# Side-chain swaps in a minibinder for a DOC family protein

The target was a DOC (death-on-curing) family protein from Campylobacterales.

Target sequence: MFYLDLQTAVEIHDEILEITQGLRGYNCTSLGYLQSALNNIQNDIYYPAFESKLAHLVFSCVKFHPFVDGNKRTAVYLAIHFLKLNDKPISADCEKFFEPLVLDIATDKINKKQLEIILAEYLQKLD

Starting binder: SNMPPEMTLILLSLAGVEIRKDLNKGAVKPSQLEEVIESVAEEFKEDIDPNEAIQIMKKVIARQ

Folding the sequences together gives this model.
């Protein structure tokens, strides 16, 4: 199991904003919450399944709002990167799958448990 | 592959970030760098010209 660290998450965010010409910057307290999420998903006692780790990562980036701009898009690409690090297939449809999910998280249409179920089904279809 | 152009650019940039990390940590030696970059560019050949992919990643690797 391969994990990304906070430095990589910030670099991913910065590259996305460079490409999309968005505002860079972060909130230090909220970035600390993202750091804790990135550490906590490494604990198999609390996050035993890959979809549980992935759900917490994505949910935390959207809900903690660590960046000035691009939190939803960063969450999408953190998810895609985490999948790639762990040898999950990346298709042209990955962005289309994650984009509505991060919007639904941001607007409180789905909670973390519902996200986890959706991701579990998605991951099964990759196999 | 029918990957959107912006998605291709982002993924290549992320690959550049990871290569830079591996280079800085010693997981990729300087003598291996060109081969690693070319290998990633080949993975994206259906979506972008390999020479263009190489230049995108080199720019990211050189950044900071």
């Amino acid at each position: 199991m391969f994990y990304l660290d906070l430095q990589t998450a910030v670099e991913i965010h910065d590259e996305i904003l460079e490409i999309t010409q968005g505002l860079r910057g972060y909130n230090c307290t909220s970035l600390g919450y993202l750091q804790s999420a990135l550490n906590n998903i490494q604990n198999d006692i609390y996050y035993p399944a890959f979809e549980s780790k992935l759900a917490h990562l994505v949910f935390s980036c959207v809900k903690f709002h660590p960046f000035v701009d691009g939190n939803k898009r960063t969450a999408v690409y953190l998810a895609i990167h985490f999948l790639k690090l762990n040898d999950k297939p990346i298709s042209a449809d990955c962005e289309k799958f994650f984009e509505p999910l991060v919007l639904d998280i941001a607007t409180d249409k789905i909670n973390k448990k519902q996200l986890e179920i959706i991701l579990a089904e998605y991951l099964q279809k990759l196999d | 592959s029918n990957m959107p152009p912006e998605m291709t650019l982002i993924l290549l940039s992320l690959a550049g970030v990871e290569i830079r990390k591996d280079l800085n940590k010693g997981a990729v030696k300087p003598s291996q760098l060109e081969e690693v970059i070319e290998s990633v560019a080949e993975e994206f050949k259906e979506d972008i010209d390999p020479n263009e992919a190489i230049q995108i990643m080199k720019k990211v690797i050189a950044r900071q």

Every structure and effect described here came from computational prediction rather than measurement.

1. Here M7H/K21Y sharply lowered predicted binding relative to the starting binder, our first template. On binder helix 1, M7 had rested against target Y77 and E95, and histidine kept both contacts while adding hydrogen bonds. Tyrosine at 21, however, gave up lysine's salt bridge to target D5 and hydrogen bond to T8. Either swap could have been responsible.

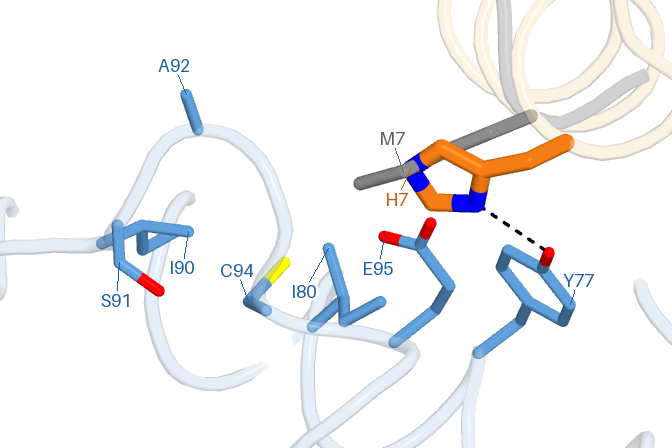
M7H beside target Y77 and E95, with the old side chain gray, the new one orange and target residues blue. These views use one predicted model apiece and draw its polar contacts as dashes; the discussion ignores those that don't recur across predictions.

2. N2L/V60H appeared, in the prediction, to make the binder less potent than the template. Binder loop position 2 only grazed target A92 either way. On helix 3, V60 had leaned on target E15, which histidine merely brushed, and binder R63 lost its salt bridge to that glutamate. Histidine may have fitted poorly, although packing also shifted elsewhere.

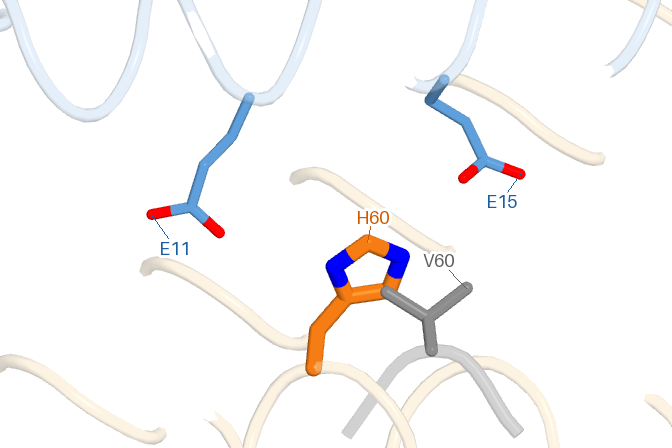
V60H near target E11 and E15.

3. The M3V/I10V/K21Y candidate's predicted grip was far looser than before. Binder I10 had nestled among target I16, I19 and Y77, K21 had paired with target D5, and M3 had skimmed target A92. The candidate could not be placed reliably, so underfilling of the hydrophobic patch by V10 was only one possible cause.

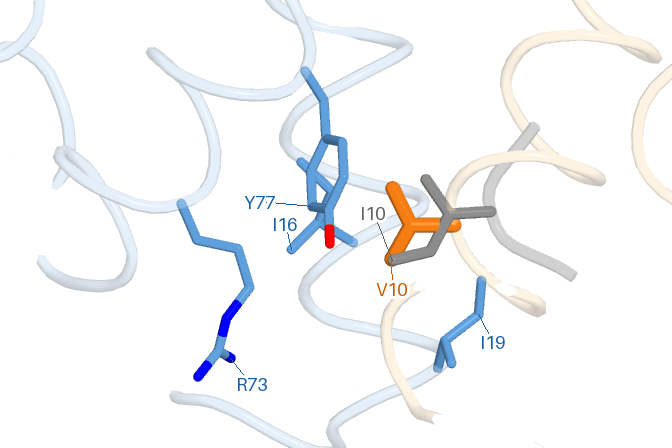
I10V among target I16, I19, R73 and Y77.

4. Here L11I/K25E/R63G greatly reduced computed binding. In the template, L11 lay against target Y77, R63 paired with target E15, and K25 had no lasting partner. No dependable bound arrangement emerged. Glycine could not supply the salt bridge and might have frayed helix 3, but its effect was not isolated.

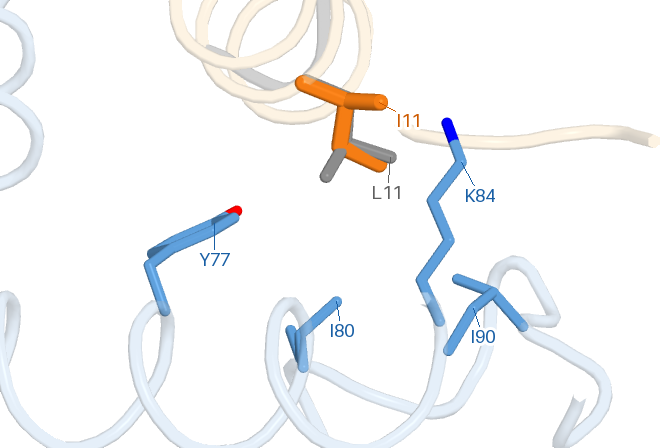
L11I overlaid on the template's pose, near target Y77, I80 and K84.

5. L14Y/K21E was predicted to leave the binder much less potent. Binder L14 had sat against target I12 and Y77, where tyrosine might have been too bulky, while glutamate at 21 might have repelled target D5. Both remained inferences, since the candidate's placement was uncertain.

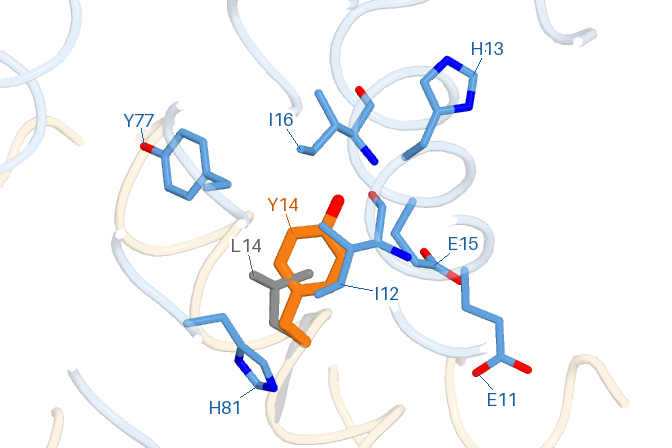
L14Y overlaid on the template's pose, among target I12, Y77 and H81.

6. The N2S/M3V candidate's modelled hold was much weaker than the template's. Both binder loop residues had lightly brushed target A92, and neither replacement kept a lasting contact. Such small losses did not explain so large a drop.

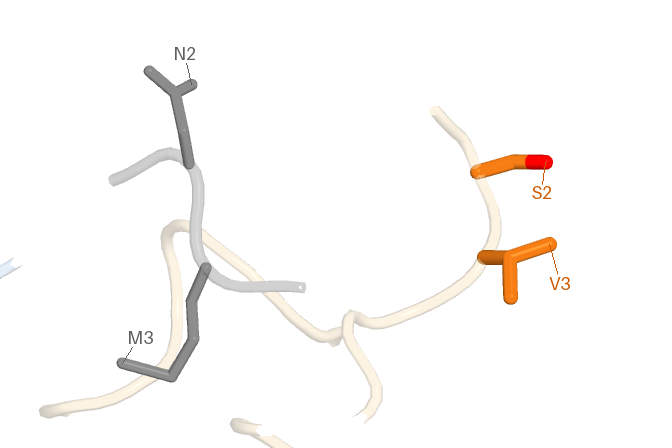
N2S/M3V, with the old binder overlaid on the new pose.

7. Here M3I/M7E cut expected binding steeply. Binder M3 had just reached target A92, while M7 had lain against target Y77 and E95. A carboxylate beside E95 could have been repelled, but there was no trustworthy complex to support that reading.

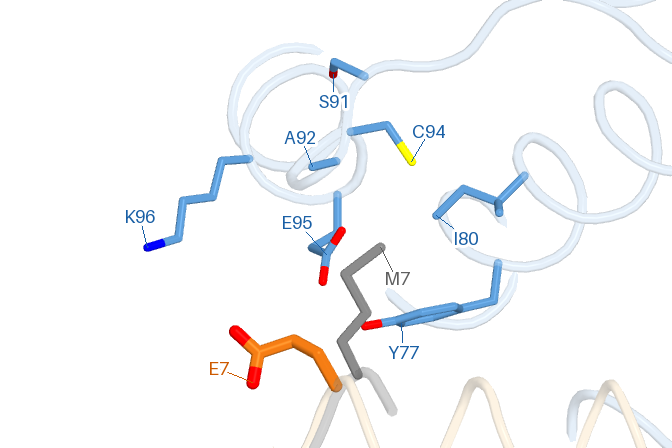
M7E near target Y77, A92 and E95.

8. I10L/R63A seemed, by computation, to render the binder far less potent, and left its position unresolved. Leucine changed the shape of the side chain that had fitted target I16, I19 and Y77, while alanine removed the charge that had paired with target E15. Either might have mattered.

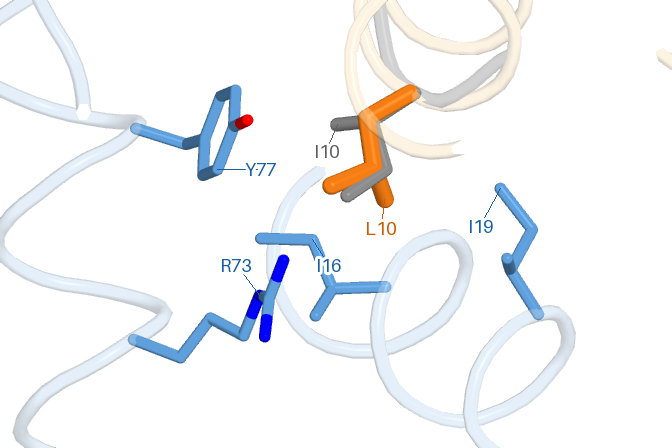
I10L overlaid on the template's pose, near target I16, I19 and Y77.

9. The L14N/K25R candidate's computed grip was far looser, with no convincing placement on the target. Binder K25 had lacked a steady partner, whereas L14 had covered target I12 and Y77. Small, polar asparagine plausibly suited that hydrophobic surface poorly, though it was not tested alone.

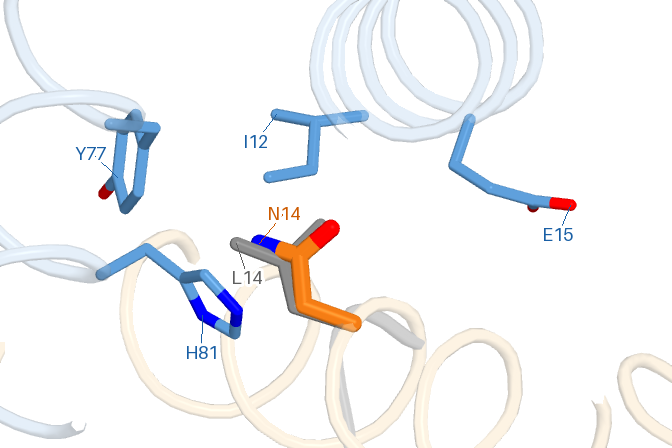
L14N overlaid on the template's pose, near target I12, Y77 and H81.

10. Here L9I kept predicted binding about steady. Leucine and isoleucine both rested on target I19, suggesting that this contact tolerated either branching pattern. The starting binder remained the template.

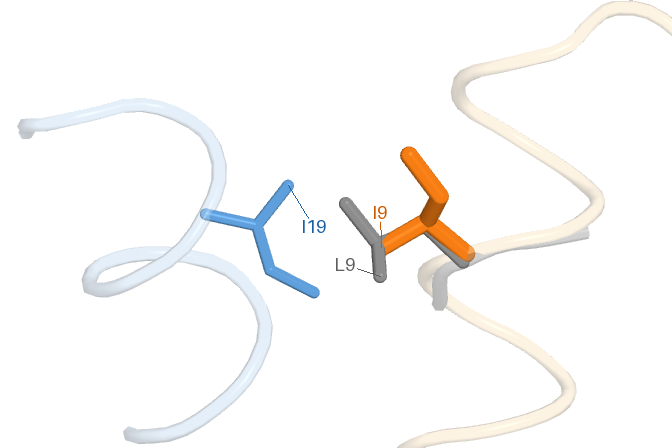
L9I beside target I19.

11. R63K was predicted to make the binder more potent. Arginine on helix 3 had formed a salt bridge with target E15, whereas lysine engaged both E15 and E18 of the target. Binder M3 also settled against target A92. With the charge unchanged, the benefit probably reflected a better fit to the acidic pair. This candidate became the template.

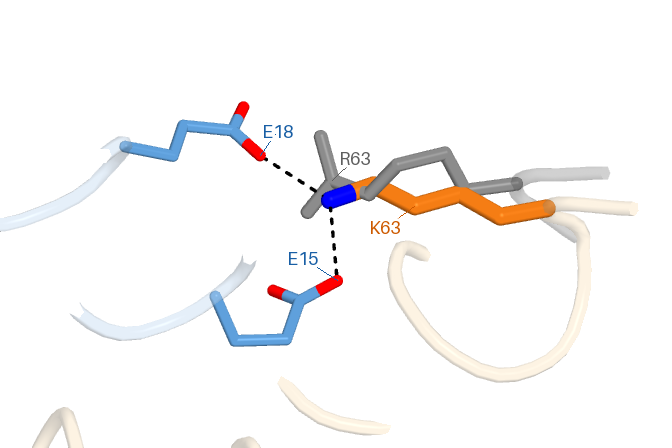
R63K facing target E15 and E18.

12. The M3F/E18Q candidate's predicted grip was tighter than before. In the binder's loop, methionine had contacted target A92, and the larger phenylalanine spread across I90, S91 and A92. On helix 1, glutamine preserved glutamate's hydrogen bond and packing with target H81, and also reached target L85. Broader coverage at either site could have helped, and both swaps were carried forward.

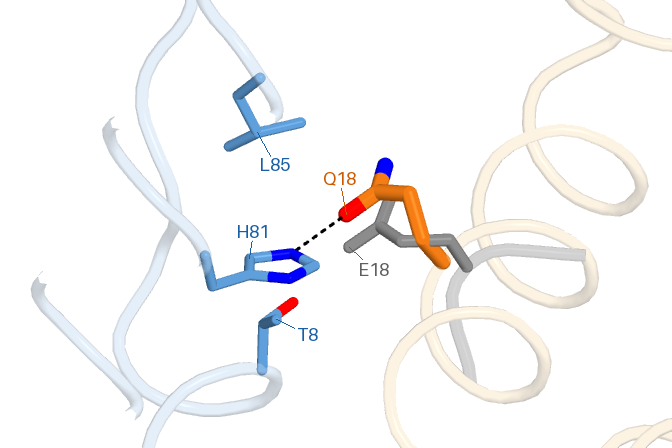
Binder swap E18Q near target T8, H81 and L85.

13. Here L14I/N24R/K25E raised modelled binding. Isoleucine retained leucine's contacts with target I12 and Y77 and added H81, while binder I10 regained contact with target I16. Farther along helix 1, at previously unengaged positions, R24 grazed target Q7 and E25 came near the like-charged target D5. Binder K21 lost its salt bridge to D5. Better packing may have outweighed those electrostatic costs, and all three swaps entered the template together.

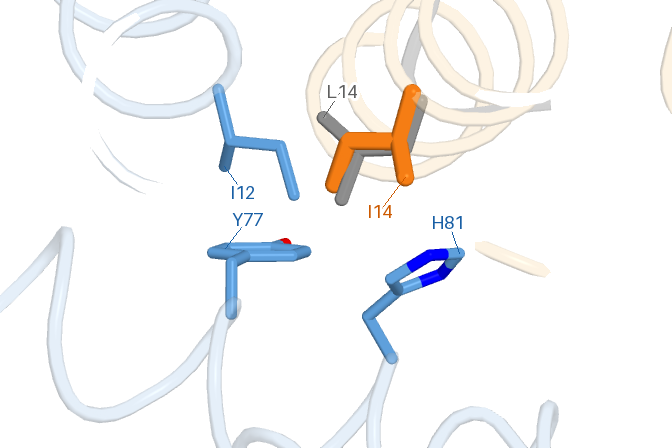
L14I among target I12, Y77 and H81.

14. S13Y/R24Y/F44N appeared in the model to leave the binder less potent than the template. Tyrosine at 13 kept serine's contact with target E15 and added I19, but Y24 lost arginine's light touch on target Q7. Position 44, on helix 2, had no lasting target contact either way. The cost may have been indirect, as binder E43 lost a salt bridge to target K84 and binder V60 parted from target E15.

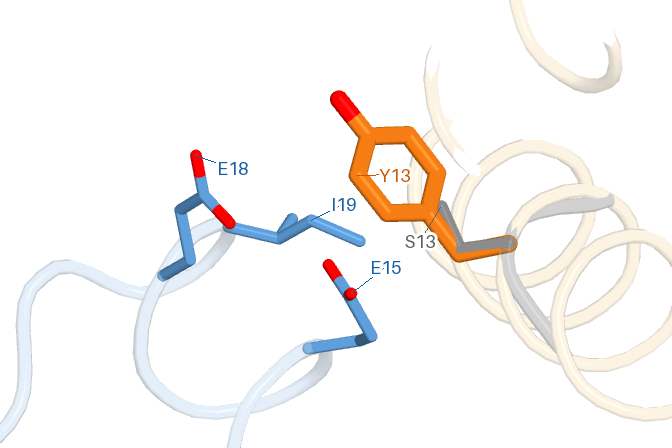
S13Y near target E15, E18 and I19.

15. The E6N/R20Y/E25D candidate's expected hold was looser than the template's. Binder E6 and R20 had formed salt bridges with target R73 and E11, respectively, while their replacements only skimmed target I19 and Q7. Binder D25 stayed clear of target D5, and binder R24 gained a salt bridge to D5 and a hydrogen bond to Q7, apparently without making up the loss.

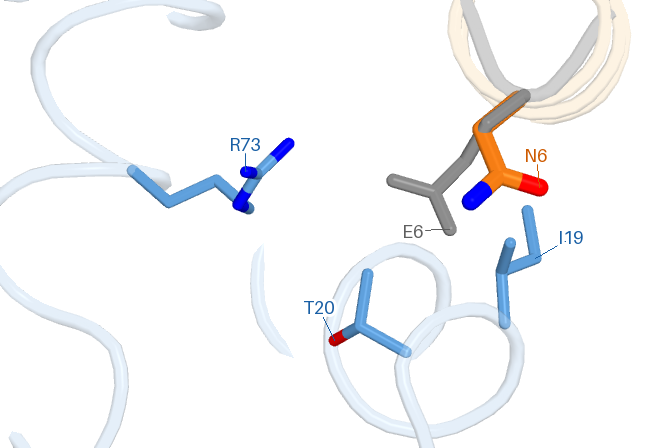
E6N near target I19, T20 and R73.

16. Here V17H lowered predicted binding severely. Valine on helix 1 had fitted against target T8 and E11. Histidine stayed against E11 and hydrogen-bonded to it, but lost T8, while binder V60 slipped off target E15. The larger, more polar ring probably disturbed a close fit that a hydrogen bond could not replace.

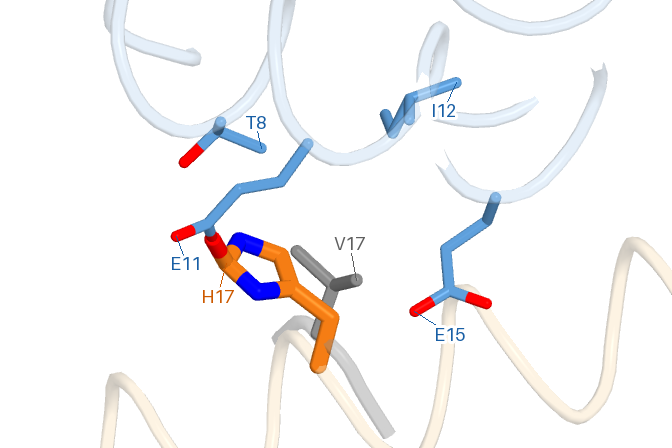
V17H among target T8, E11, I12 and E15.

The best design overall was candidate 13, carrying M3F/L14I/E18Q/N24R/K25E/R63K. Its predicted binding was far better than the starting binder's, and its interface was modelled with confidence.

Final sequence: SNFPPEMTLILLSIAGVQIRKDLREGAVKPSQLEEVIESVAEEFKEDIDPNEAIQIMKKVIAKQ

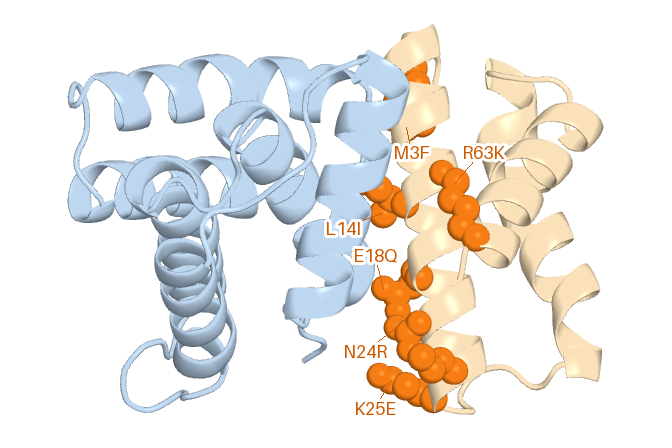
The whole final complex, with the target pale blue, the binder pale orange and side chains that differ from the start as orange spheres.

The predictions favored a hydrophobic face on binder helix 1: M7, I10, L11 and I14 around target Y77 and the nearby isoleucines, followed by compact V17 against target T8 and E11. In the best design, aromatic F3 also covered the target's I90 to A92 stretch, and Q18 hydrogen-bonded to target H81. Around this core, the predictions favored complementary charges: binder E6 with target R73, binder R20 with target E11, binder E43 with target K84, and binder K63 with target E15 and E18.

The clearest evidence came from single swaps, which favored lysine over arginine at binder position 63 and valine over histidine at 17, and allowed leucine or isoleucine at 9. Combined swaps argued more tentatively for avoiding valine at 3, polar or acidic residues at 7, valine or leucine at 10, tyrosine or asparagine at 14, histidine at 60, and loss of charge at 6, 20 or 63.